# Substitutions in a minibinder against a penicillinase repressor

A methionine in a loop of the target, a penicillinase repressor from Planctomycetota, met three side chains from two helices of the starting 77-residue minibinder. The site extended from this loop across neighbouring target helices.

Target sequence: MTDRLSELPDAELEVLKALWDCGPSTVRAVLNHLHERGRRVAYTTVLTFLSRLEQKGLVRSDKSDMAYVYRAKVSREQVTRSRVRSLIRQLYDGVAGPLAVQLIKDEKLSRKEIDELHKLIERLDSQGGSKRSSDE

Starting binder: SELDEALSEPRLWLPADAALGYLYSARERGERLTKEEAKRQVRAHLERNRSKLPPMTEAEMQLIFEFVAQAVAEILQ

Co-folded model of the target and the binder:
Amino acid sequence: MTDRLSELPDAELEVLKALWDCGPSTVRAVLNHLHERGRRVAYTTVLTFLSRLEQKGLVRSDKSDMAYVYRAKVSREQVTRSRVRSLIRQLYDGVAGPLAVQLIKDEKLSRKEIDELHKLIERLDSQGGSKRSSDE
Amino acid sequence: SELDEALSEPRLWLPADAALGYLYSARERGERLTKEEAKRQVRAHLERNRSKLPPMTEAEMQLIFEFVAQAVAEILQ
């Protein structure tokens, strides 16, 4: 995983998220997506961000009719993993547990997310054993 | 900028997309274009496709040329 994924500027990440959400998109389609989400940016600004992402190898452009269409070359999961790992390294000294607990305590989780967490916690308890002891 | 505000006008988005598409095609062919060459070739491209584009004034074409100059610097370096 390259430093480019963990060090991506917020504006470029926002454009990359637009491509994950919408799929392959023209500059105009990305611009419209950002505007719908309350981000007011200019056409040339979106072009600059897409060009920077292309130069970093994170998107590619392909011809479609009279325009070019951009698509992400990295997945949301790849970028998320890199940025979370960097956050854990920088702020939590490489220990992920405290971050996970903080996120669960502080965020509103959907019912589906809560169910998924229950299943994961149950699997971890059965596989790794509990630290709890009835002797204590 | 004044160019950025002009390009927020939806009627200019298809001409700008078409100009950009032409420049990307030139890049794929390995062409090195000066800004002035790019403007001339984009004008010819838009003229060949005028049935698919809104009618444009010369002032609007000059705005497209300013966009082309920036795009050449961005994608044909």

All structures and outcomes came from computational prediction, and none was confirmed by experiment. Each design was made from, and compared with, the best one so far, called the reference.

## Helix 1 and the contact with target Y68

D4T/E28L weakened predicted binding. In the reference, binder D4 on helix 1 lay against target A42 and hydrogen-bonded to T44, while binder E28 on helix 2 bonded to target Y68. Losing either carboxylate could have mattered, but the model could not place this design reliably.

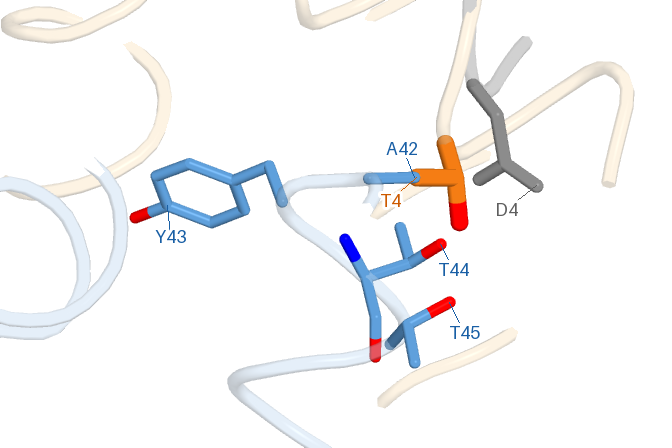
D4T overlaid on the reference pose near target A42 and T44, with the old side chain gray, the new one orange and target residues blue. Dashes in these pictures mark polar contacts in a single prediction; a bond that most other predictions lack is treated as absent in the text.

D4I/E28V was also less likely to bind, by the model. Its placement was uncertain, but neither hydrocarbon side chain could have supplied the hydrogen bonds to target T44 and Y68.

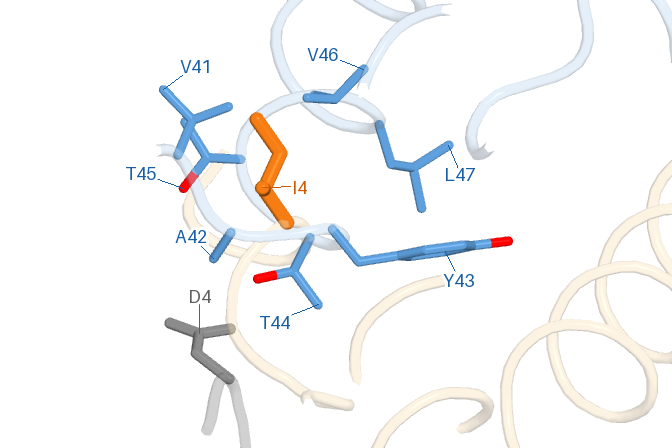
D4I overlaid on the reference pose near target A42, Y43 and T44.

## Helix 2 and the target loops

With W13Q/A16G, predicted binding was much weaker and no dependable pose emerged. Binder W13 had rested on target R28, and binder A16 on target Y43. Glycine removes a methyl group and tends to destabilize helices, a possible cause that was not separated from the loss of tryptophan.

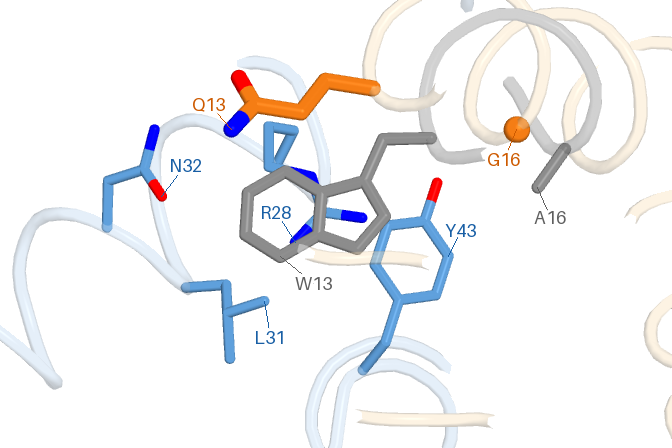
W13Q/A16G beside target R28 and Y43.

R27H/K52M lowered the modelled likelihood of binding. Binder R27 had formed a salt bridge with target E54, and binder K52 on helix 3 had touched target M66. The new contacts were unresolved, but a shorter, mostly neutral histidine would probably forfeit the bridge.

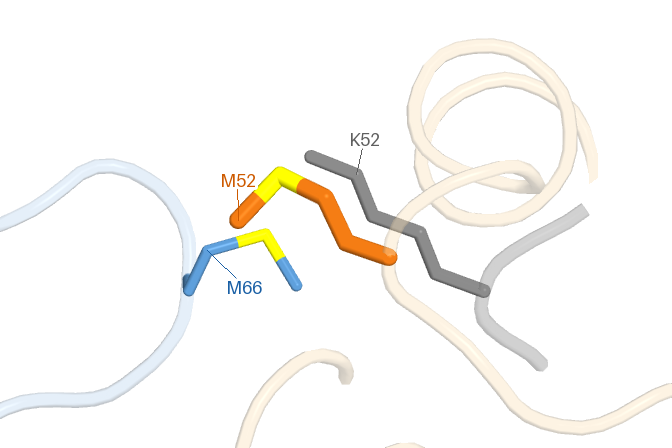
K52M beside target M66.

The model rated D17W/E28V far less likely to bind and left its position unsettled. Binder D17 had hydrogen-bonded to target Y43 and lain against A67, where a bulky indole may not fit. Valine again removed the carboxylate facing target Y68.

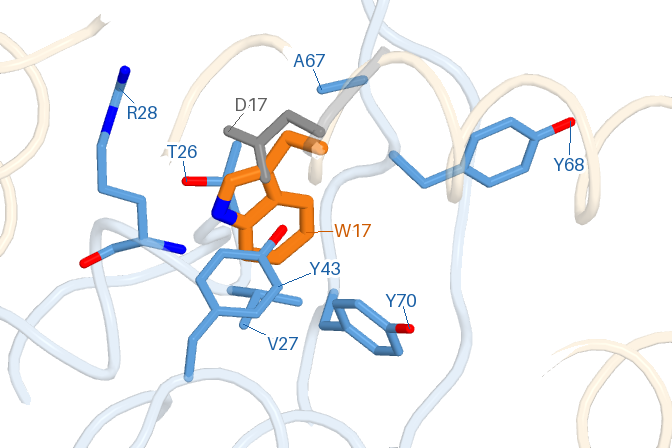
D17W overlaid on the reference pose among target T26, R28, Y43 and A67.

S25D/Q70I strengthened predicted binding and became the reference. Like serine, binder D25 hydrogen-bonded to target Y68, but it also packed against Y68 and K63 and formed a salt bridge with that lysine. On helix 4, I70 settled against target T44, which glutamine had only grazed, and binder R27 gained a hydrogen bond to target S61. The charge pair was a plausible contributor, although neither substitution was tested alone.

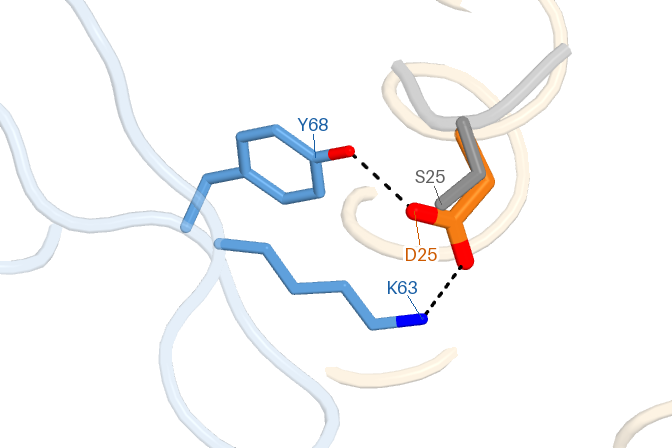
S25D beside target K63 and Y68.

W13Q/G21Y gave much weaker predicted binding, with no reliable placement. Binder G21 had skimmed target M66, A67 and Y68, so a tyrosine there may have collided with the loop. The tryptophan contact with target R28 was removed at the same time.

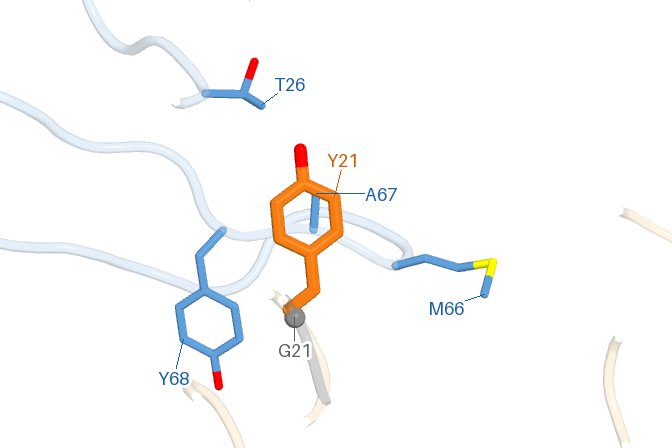
G21Y overlaid on the reference pose near target M66, A67 and Y68.

## Helices 1 and 2 around target Y43 and T44

Predicted binding fell sharply with D4L/L7M. Leucine could not reproduce the hydrogen bond from binder D4 to target T44. Binder L7 had leaned on target Y43 and made a backbone hydrogen bond to R28. A more flexible methionine may have fitted less well, though the new geometry was uncertain.

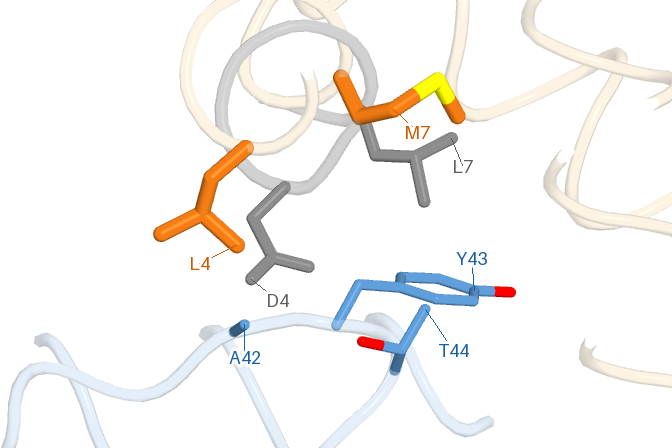
D4L/L7M overlaid on the reference pose near target A42, Y43 and T44.

D4A/D25T was much less likely to bind, by the model, and lacked a trustworthy pose. Alanine removed the group that bonded to target T44, and neutral threonine could not maintain the salt bridge with target K63. Both losses may have contributed.

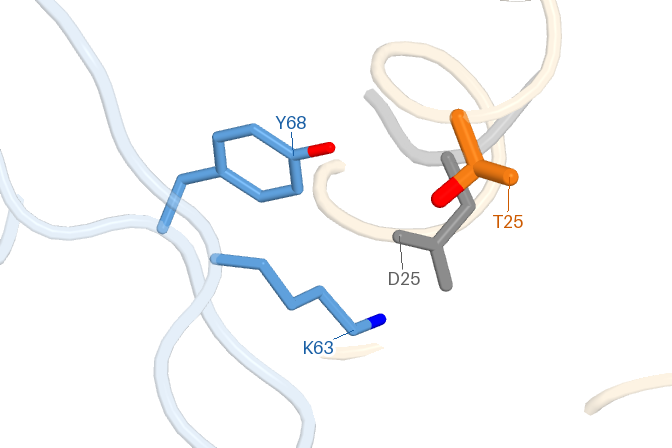
D25T beside target K63 and Y68.

For D4V/R27S, computed binding was again far weaker and the contacts could not be assigned. Valine offered target T44 no side-chain hydrogen bond. Serine lacked the charge, and probably the reach, with which binder R27 had engaged target E54 and S61.

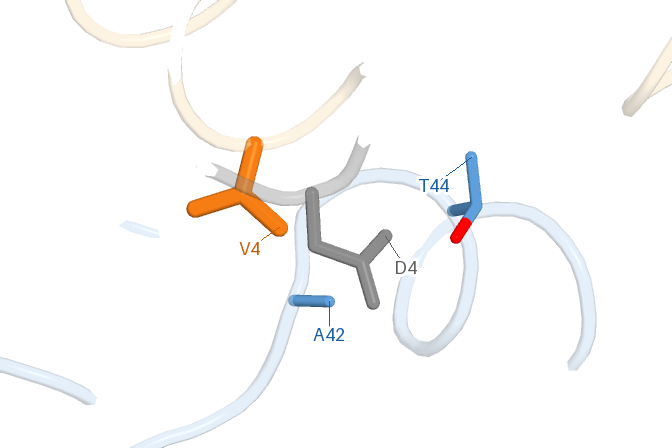
D4V beside target A42 and T44.

L7A/G21P greatly reduced the predicted chance of binding, leaving no clear pose. Alanine offered less surface to target Y43 than leucine had, and proline may have kinked helix 2 where it passed the target loop.

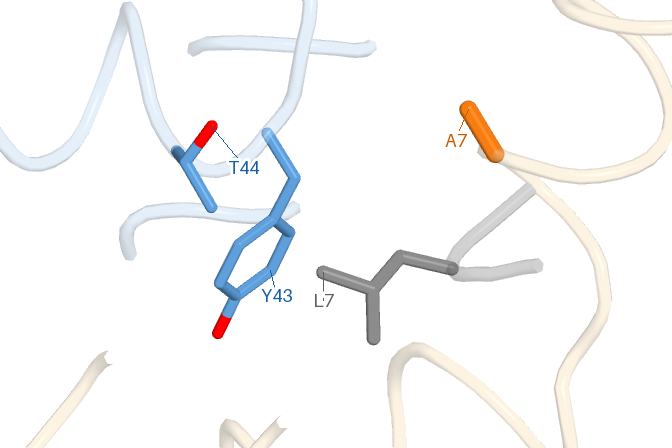
L7A overlaid on the reference pose near target Y43 and T44.

## Helices 3 and 4 at the flanks

F67Y/I75T made predicted binding much weaker. Binder F67 had contacted target Y43, T44 and L47, whereas tyrosine kept only the first two. Binder T75 lost isoleucine's light touch on target L47 and S51. The binder shifted, bringing its L14 onto target M66 and A67 and taking its Y24 off target Y68 and Y70. Added polarity may have suited the surface around target L47 poorly.

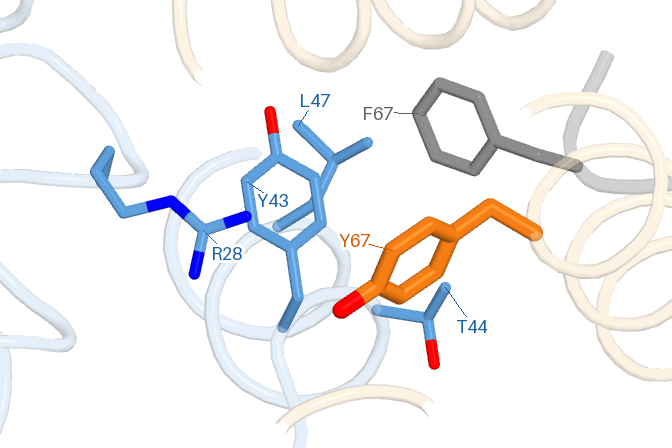
F67Y beside target Y43, T44 and L47.

By the model, E28I/N49L was far less likely to bind. Binder E28 and N49 had rested against target Y68 and M66, respectively, and their replacements only brushed them. Binder D25 also lost packing against target K63 and Y68. New contacts, including binder L53 on target M66, apparently did not compensate for the looser fit along the loop.

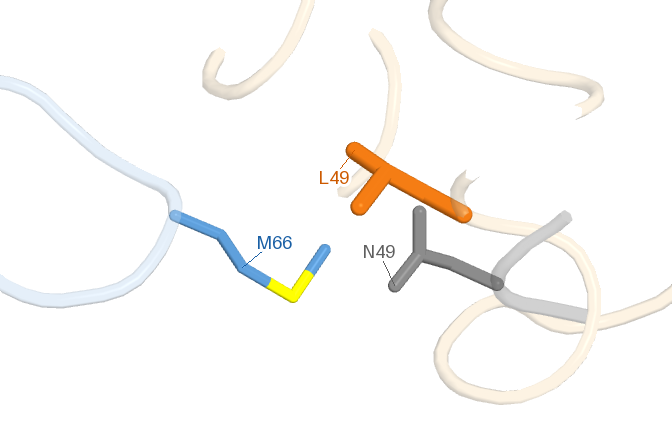
N49L beside target M66.

## The surface from target D65 to S51

L14R/I70Q was more likely to bind, by the model, and was carried forward. Binder L14 had made no consistent contact, whereas arginine formed a salt bridge with target D65. Restoring Q70 gave up the packing on target T44. Binder D17 gained hydrogen bonds to target T26 and the R28 backbone, while binder Y24 left target Y70. The new polar contacts plausibly outweighed the losses.

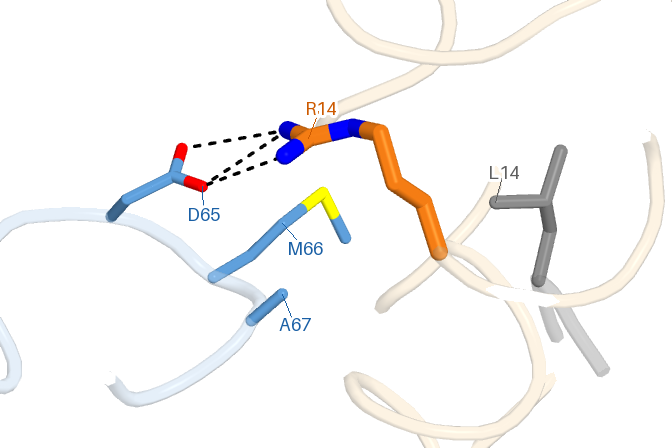
L14R beside target D65, M66 and A67.

Predicted binding was stronger with W13N/Y24E, which became the reference. Binder N13 still lay against target R28, so that contact did not require an aromatic ring. Binder Y24 had packed against target L47 and S51; glutamate kept the first contact and hydrogen-bonded to S51, as binder R27 now did too. These bonds may explain the gain, which came despite binder E28 approaching the like-charged target E54.

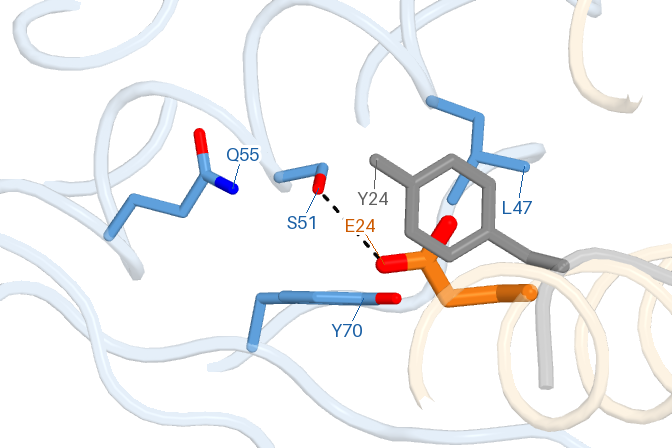
Y24E beside target L47 and S51.

A16L/E24Q weakened computed binding substantially. Although larger than alanine, binder L16 scarcely reached target Y43. Binder Q24 traded target L47 and S51 for packing on Y68 and a hydrogen bond to Y70, and binder D17 lost its bonds to target T26 and R28. Leucine may have kept helix 2 from seating closely, a cost seemingly not offset by a new salt bridge from binder K52 to target D65.

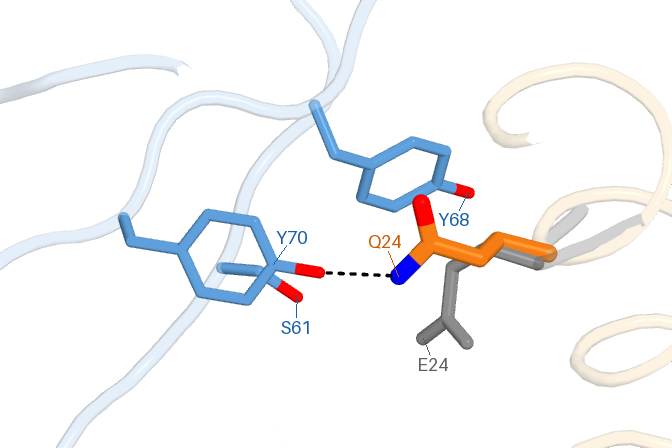
E24Q near target S61, Y68 and Y70, with the reference binder overlaid on the new pose.

R14L/F67D left the binder far less likely to bind, by the model, and without a credible pose. Leucine could not keep the salt bridge to target D65. Aspartate replaced the ring covering target Y43 and T44 with a charge that was probably costly to bury.

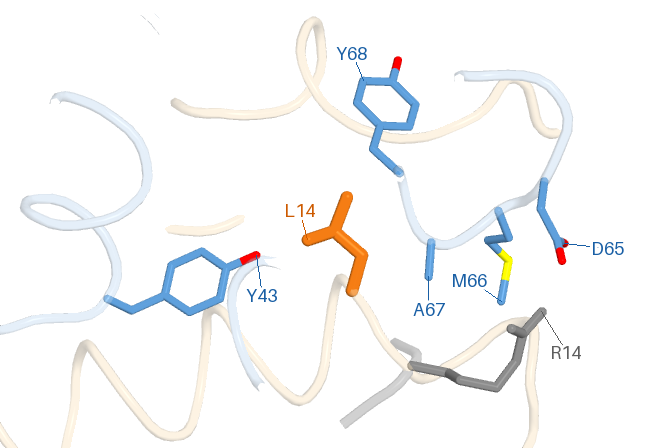
R14L beside target D65, M66 and A67.

## The interface as a whole

The best design carried W13N/L14R/Y24E/S25D relative to the start. Its predicted binding was much stronger than that of the starting binder, and its interface was modelled with confidence.

Final binder: SELDEALSEPRLNRPADAALGYLEDARERGERLTKEEAKRQVRAHLERNRSKLPPMTEAEMQLIFEFVAQAVAEILQ

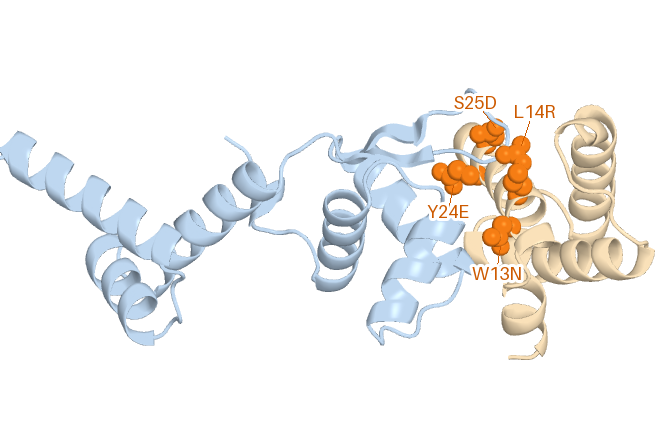
The final complex, with the target pale blue, the binder pale orange and side chains that differ from the start as orange spheres.

Because substitutions came in pairs, preferences at single positions remained inferences. The predictions favored a helix 2 with polar groups matched to the target: binder R14 to target D65, binder D25 to target K63 and Y68, binder D17 to target T26, R28 and Y43, and binder E24 and R27 to target S51. Asparagine sufficed at binder position 13. Nonpolar binder residues A16, L20, F67 and I75 covered the patch around target Y43 and L47, while binder A18, N49, K52 and L53 surrounded target M66.

The predictions disfavored designs with bulky residues at binder positions 16, 17 or 21, glycine at 16, proline at 21, added polarity at 67 and 75, or hydrophobic residues at 28. Every design replacing binder D4, L7 or R27 also fared worse. Overall, the model favored small side chains where helix 2 ran close to the target, an intact hydrophobic patch, and complementary charges facing target K63 and D65.